# Fitting a helical minibinder to the phosphocarrier protein HPr

How does a small helical protein hold on to a surface that is oily in the middle and charged at the rim? Nonpolar side chains have to be covered closely enough to exclude water, while any polar group that gets buried needs a partner. That is the problem posed by this site on HPr, a phosphocarrier protein from Mycoplasmatota. Our starting point is a minibinder of 92 residues.

Target sequence: MKQHRFVISSKEGLHARPAAKLSQLASTYQDRIDIIYEDCQMTLKSIIGVMSLGIPEGAEFYIQVEGRNEDEMISRVQNLLLEEGLIE

Starting binder sequence: MSAAERERRRKRGIKIIKKLLKRAKELMDEVAGHGDEEVMQYLKNVRKRLKKLKKEAEENKGIDVVSLEKQVAPFALVVALLAKLVAAIVSQ

Every structure here is predicted, and each effect on binding is a computer's judgment of a modelled interface, with nothing measured.

On the target, I48, G49, M51, S52 and L53 form a largely nonpolar helical patch. Beside it lie the strand residues Y37, C40 and M42, and loops carrying E38, D39, S46, G54 and P56. The binder faces this surface with helices 2 and 3. Each trial makes an edit to the parent sequence, meaning the best design so far, and is compared with it.

## 1. V78Y

We begin on binder helix 3 with V78Y, which is expected to hurt binding badly. In the parent sequence, the valine rests against target M51 and S52. With tyrosine there, the prediction no longer settles on a reliable complex, so we have no new contacts to read. A plausible inference is that the helices meet too closely here to admit an aromatic ring.

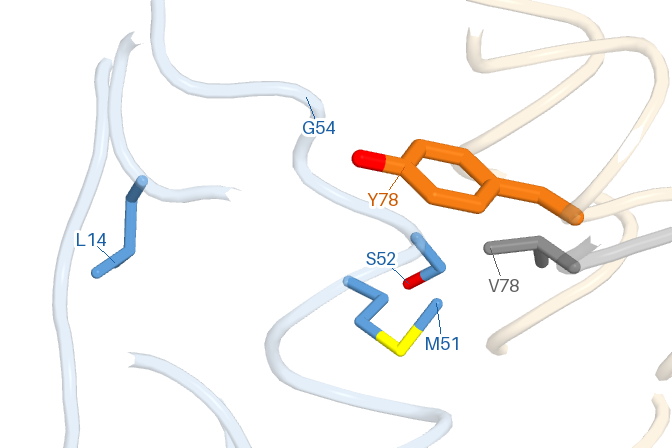
V78Y beside target L14, M51, S52 and G54, with the old side chain in gray, the new one in orange and target residues in blue. Dashes in these pictures mark polar contacts in a single prediction; the text counts only contacts that most of the models share.

## 2. V78A

Going smaller at the same position, V78A also ranks far lower. Again the binder has no dependable placement. Alanine lacks the branching methyl groups that let valine reach target M51 and S52, and probably leaves a gap. Taken with the tyrosine result, this suggests a space closely matched to valine, which stays.

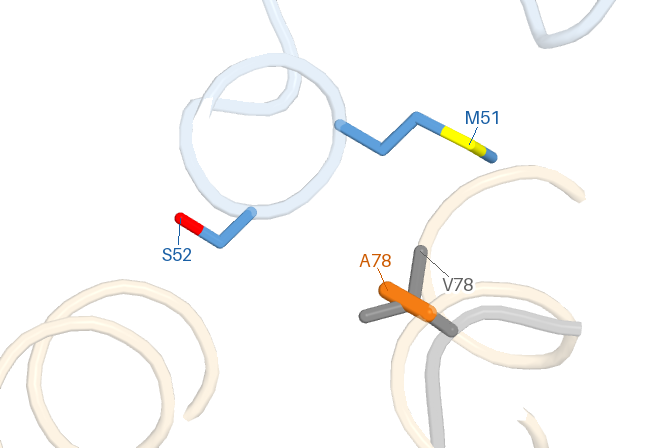
V78A with target M51 and S52.

## 3. K48L

On helix 2, K48L is expected to give a weaker binder. The lysine forms salt bridges with target E38 and D39, whereas leucine makes no lasting contact with the target. A shorter, uncharged side chain has little to offer an acidic loop, so the lost charge pairing is the likely cost. We keep the lysine.

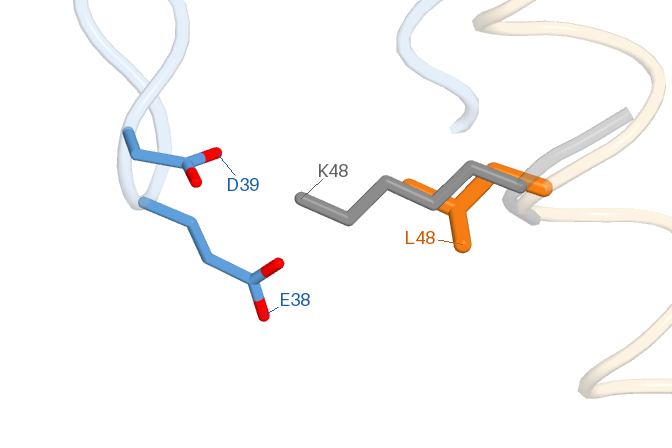
K48L with target E38 and D39.

## 4. L77W

L77W, on helix 3, leaves the ranking about where it is. Leucine lies against target M51, and tryptophan keeps that contact while reaching target I47. Elsewhere, binder R49 trades target L53 for P56 and a hydrogen bond to the G54 backbone, and binder V78 loses target S52. There seems to be room for a large ring, but the gains and losses may cancel. The edit is not carried forward.

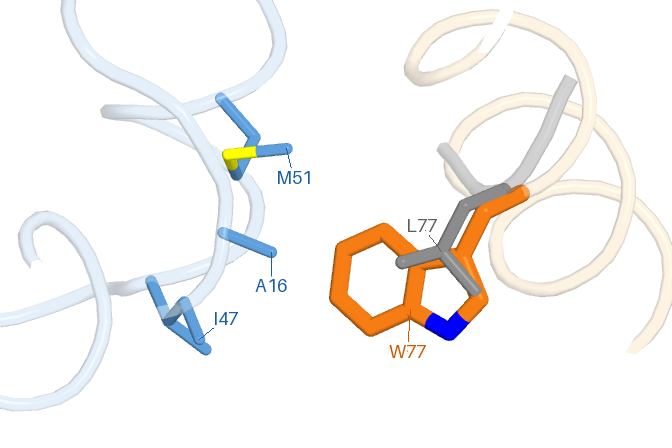
L77W with target A16, I47 and M51.

## 5. Y42N

Back on helix 2, Y42N ranks lower. The tyrosine covers target M42, I48 and G49 and hydrogen bonds to target S46. Asparagine retains only the contact with I48. It may be a poor exchange because it gives up the ring's coverage while placing a polar amide against a nonpolar side chain. The parent sequence is unchanged.

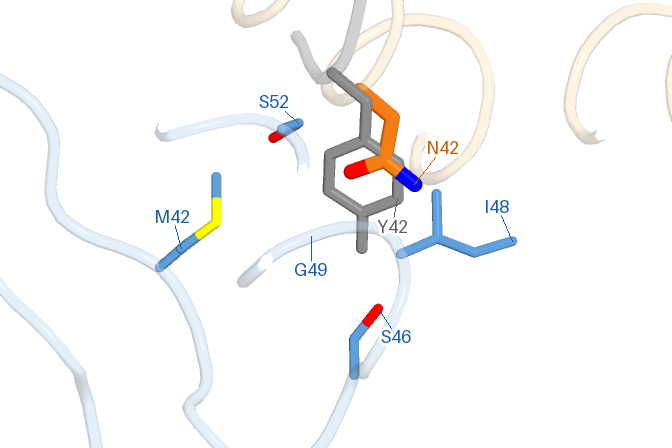
Y42N with target M42, S46, I48, G49 and S52.

## 6. P74K

P74K is expected to hurt. This helix 3 proline only grazes target M51, and the lysine is just as tentative, brushing target E12 and I55. Although a glutamate is nearby, no salt bridge appears. Such faint contacts explain little, though a long charged side chain without a firm partner may simply sit poorly here. We set the edit aside.

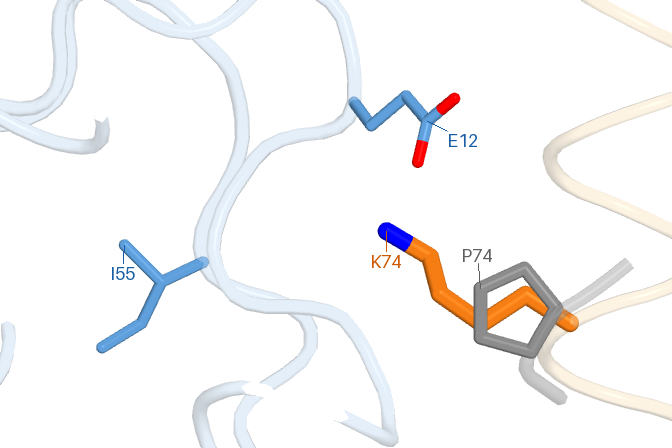
P74K with target E12 and I55.

## 7. F75Y

Adding a hydroxyl to a helix 3 ring, F75Y, yields what is expected to be a weaker binder. Phenylalanine lies on target G54, where the absence of a side chain lets a ring approach the backbone. Tyrosine only skims target M51, S52 and G54, and binder V78 loses target S52.

New contacts do appear: binder Q41 meets target C40, binder N45 meets target L53, and binder K70 forms a salt bridge with target E12. They do not make up the difference. Perhaps the hydroxyl unseats the ring and shifts the binder, so phenylalanine remains.

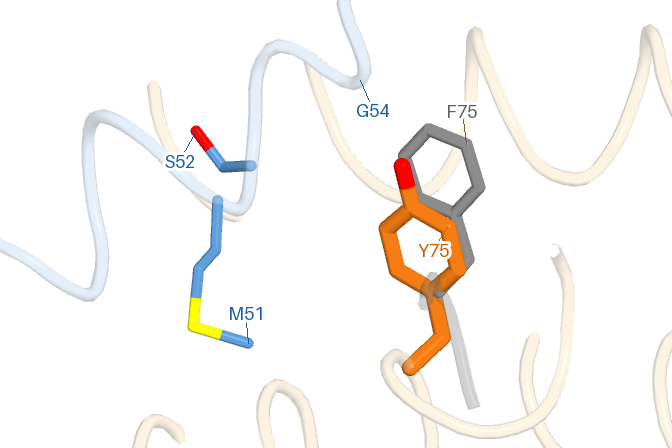
F75Y with target M51, S52 and G54.

## 8. R49L

R49L, on helix 2, ranks below the parent sequence. The arginine touches target L53 and makes no salt bridge, so it appears to serve as a long packing surface. With leucine, the binder's position on the target becomes uncertain. Leucine may lack the reach or shape needed here, despite being nonpolar, and we do not adopt it.

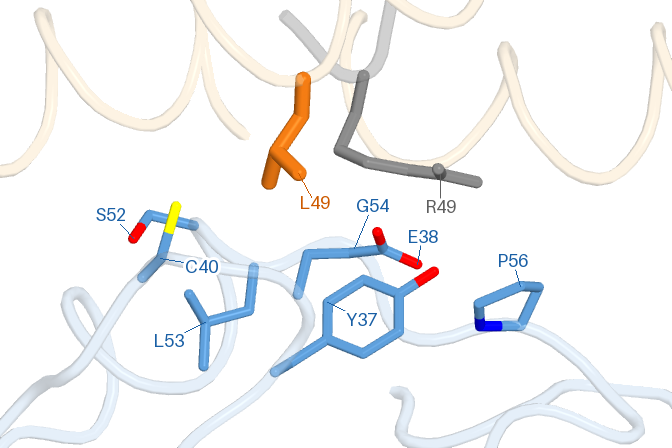
R49L with target Y37, E38, C40, S52, L53, G54 and P56.

## 9. N45I

N45I is expected to make little difference. This helix 2 asparagine sits against target S52 and hydrogen bonds to it. Isoleucine gives up the bond but spreads across target C40, M42, S52 and L53, while binder Q71 picks up target P56. Broader nonpolar contact seems to be worth about as much as the polar interaction it replaces. Asparagine stays.

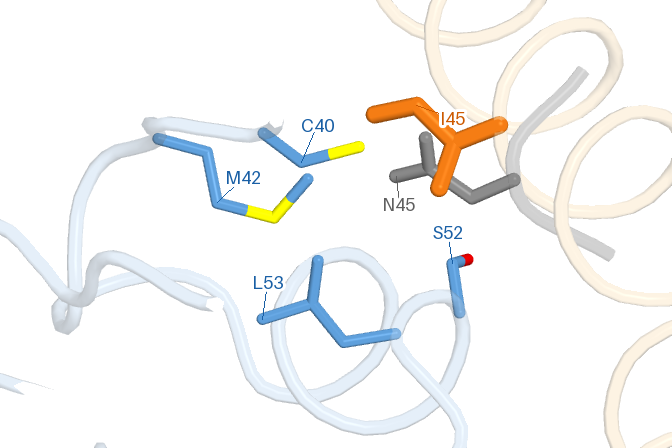
N45I with target C40, M42, S52 and L53.

## 10. R49F

R49F is expected to help greatly. Where arginine touches only target L53, phenylalanine nestles against target Y37, E38, C40 and L53. Helix 3 gains contacts too: binder Q71 with target P56, binder F75 with target L53, and binder L81 with target M51.

Why should phenylalanine differ so much from leucine? Both remove the charge, so that alone cannot be the reason. The broad, flat ring probably spans the space between the target's strands and helix in a way that leucine cannot. R49F joins the parent sequence.

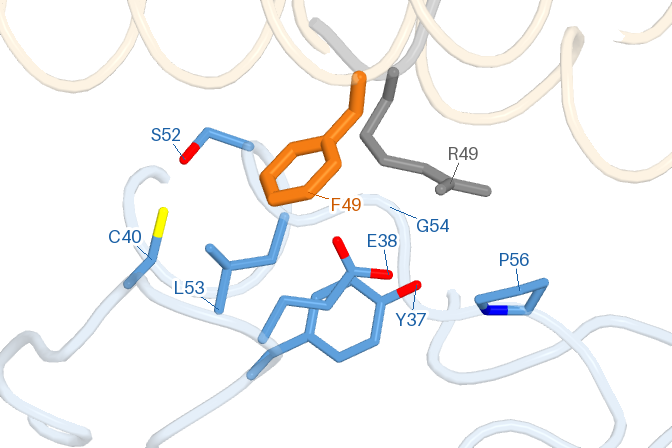
R49F with target Y37, E38, C40, S52, L53, G54 and P56.

## 11. N45I

With binder F49 now in place, N45I again ranks about level with the parent sequence. The exchange is familiar: the hydrogen bond to target S52 goes, and isoleucine touches target C40, M42, S52 and L53. This time binder K48 also gains target C40, and binder L81 gains target I48. The position appears to accept either kind of chemistry in both backgrounds, and we retain asparagine.

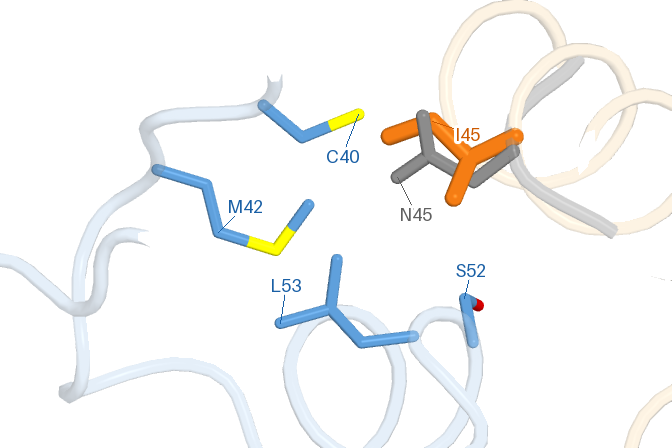
N45I in the F49 background, with target C40, M42, S52 and L53.

## 12. F75T

F75T drops far down the ranking. The binder's phenylalanine now covers target L53 as well as G54, and replacing it with threonine leaves no trustworthy arrangement of the two proteins. Threonine is short, polar and less suited to a helix. Since tyrosine also ranks lower, this spot seems to favor a ring that is both large and wholly nonpolar. F75 is kept.

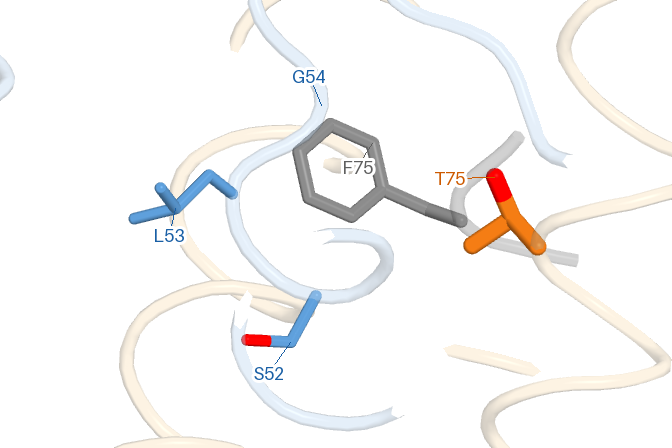
F75T with target S52, L53 and G54.

## 13. Y42R

Y42R is expected to be a much weaker binder. In the current parent sequence, the tyrosine hydrogen bonds to target S46 and leans on target I48 and G49. The arginine variant cannot be placed with confidence. Burying a bulky positive charge against this uncharged patch is probably costly, which would echo the result with polar asparagine. We discard the edit.

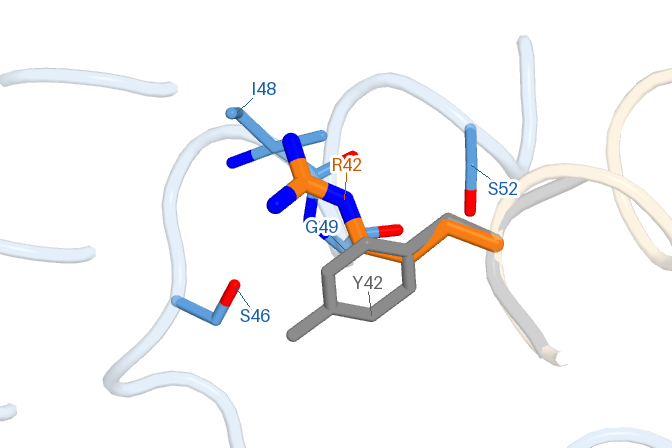
Y42R, with the variant laid onto the earlier design's pose, beside target S46, I48, G49 and S52.

## 14. L81I

The ranking barely responds to L81I. On helix 3, leucine touches target M51, while isoleucine touches target I48 instead. The two side chains have the same size and differ in branching, and each finds a nonpolar partner on the same target helix. That may explain the even result, and leucine stays.

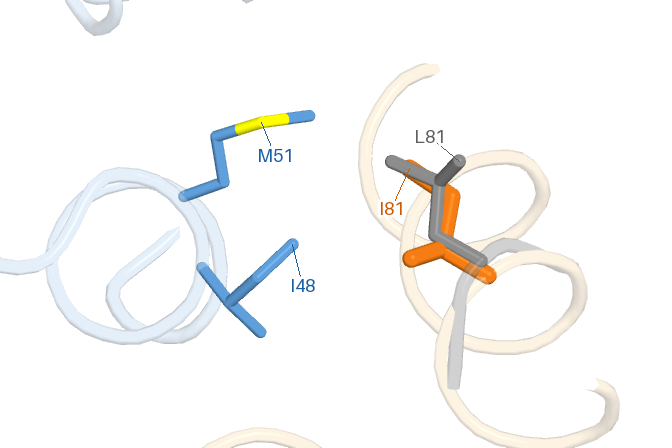
L81I with target I48 and M51.

## 15. L82Y

One residue along, L82Y is expected to hurt severely. Leucine presses against target I48, but with tyrosine the prediction finds no convincing way to seat the binder. As at binder position 78, the likely trouble is a large ring and its hydroxyl crowding a space that suits an aliphatic side chain. We keep L82.

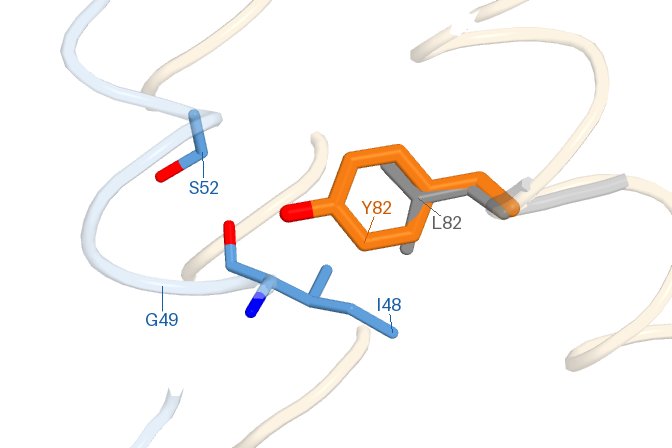
L82Y, with the variant laid onto the earlier design's pose, beside target I48, G49 and S52.

## 16. Y42A

Y42A ranks higher than the parent sequence. Alanine gives up the tyrosine's hydrogen bond to target S46 and its packing on target I48 and G49, making only glancing contact with I48 and S52. But look one helical turn away. The binder's own E38 now hydrogen bonds to target S46 and rests against S46 and I48.

Removing the ring apparently lets this neighbor take over. Asparagine and arginine also remove the ring, but they put a polar or charged group in its place, whereas alanine leaves just a methyl and suits the helix well. That reading is tentative, since asparagine is tested in an earlier background. Y42A is carried forward.

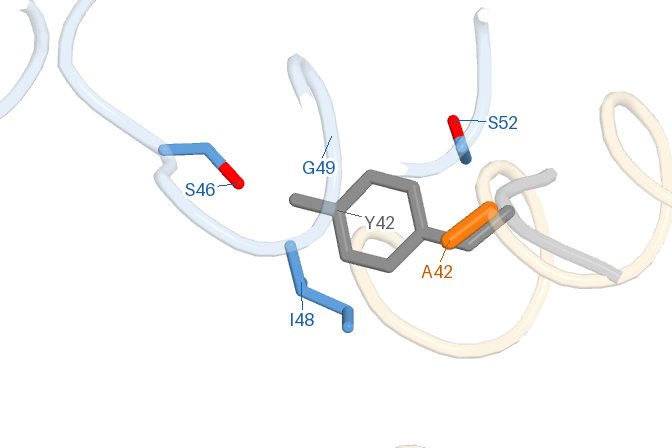
Y42A with target S46, I48, G49 and S52.

## 17. P74H

P74H is expected to give a stronger binder. The proline has no consistent target contact in this parent sequence. Histidine lies against target M51 and hydrogen bonds to its backbone, although binder F75 loses its contact with target L53.

Replacing proline might ease helix 3, but lysine does that too and ranks lower in the starting background. The likelier advantage is histidine's compact ring, which can pack and hydrogen bond at once. P74H enters the parent sequence.

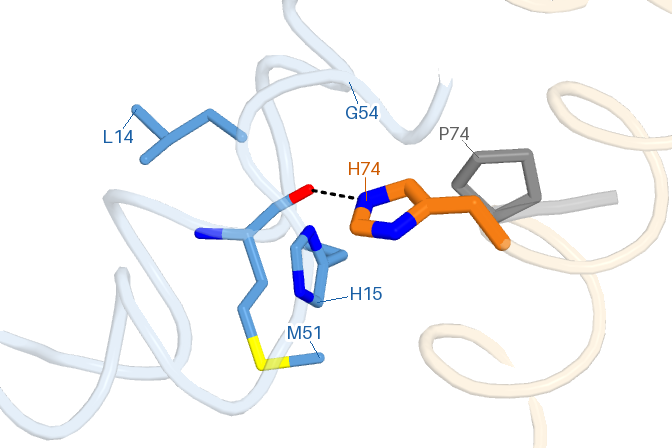
P74H with target L14, H15, M51 and G54.

## 18. Q71R

Q71R is expected neither to help nor to hurt appreciably. Glutamine and arginine at this helix 3 position both rest on target P56, presumably through their methylene groups. The added charge finds no partner, so the interface looks much the same and glutamine stays.

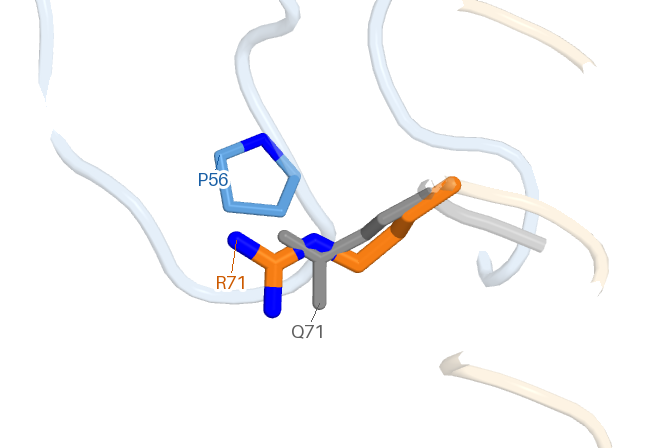
Q71R with target P56.

## The resulting design and what HPr asks of a binder

The best design overall carries R49F, Y42A and P74H. It ranks far higher than the starting binder, and its interface is predicted with confidence.

Final binder sequence: MSAAERERRRKRGIKIIKKLLKRAKELMDEVAGHGDEEVMQALKNVRKFLKKLKKEAEENKGIDVVSLEKQVAHFALVVALLAKLVAAIVSQ

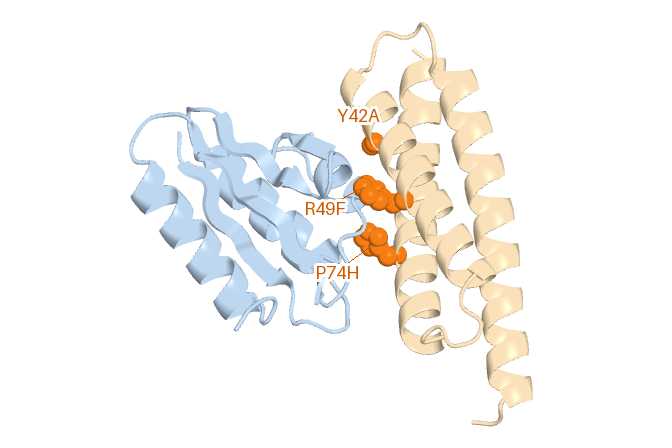
The whole final complex, with the target in pale blue, the binder in pale orange and the side chains that differ from the start as orange spheres.

The predictions favor a closely fitted nonpolar center. On binder helix 3, L77, V78, L81, L82 and L85 cover target I48 and M51. Position 78 prefers valine to a much larger or smaller residue, and position 82 prefers leucine to tyrosine, while 77 tolerates tryptophan and 81 isoleucine. Phenylalanine is favored at binder position 49, against target Y37, E38, C40 and L53, and at 75, over target G54.

Around that center, the predictions favor polar groups with definite partners. Binder K48 pairs with target D39, binder K52 with target E38, and binder H74 with the backbone of target M51. A small alanine at binder position 42 appears to let binder E38 reach target S46. Binder positions 45 and 71 are more forgiving.

What the predictions disfavor, in binder numbering, is tyrosine at 75, 78 or 82, smaller side chains at 49, 75 or 78, asparagine or arginine at 42, lysine at 74, and leucine in place of the charge at 48. Extra contacts alone do not guarantee a higher rank, and the modelled interface responds best when a side chain's shape and polarity both match the surface it faces.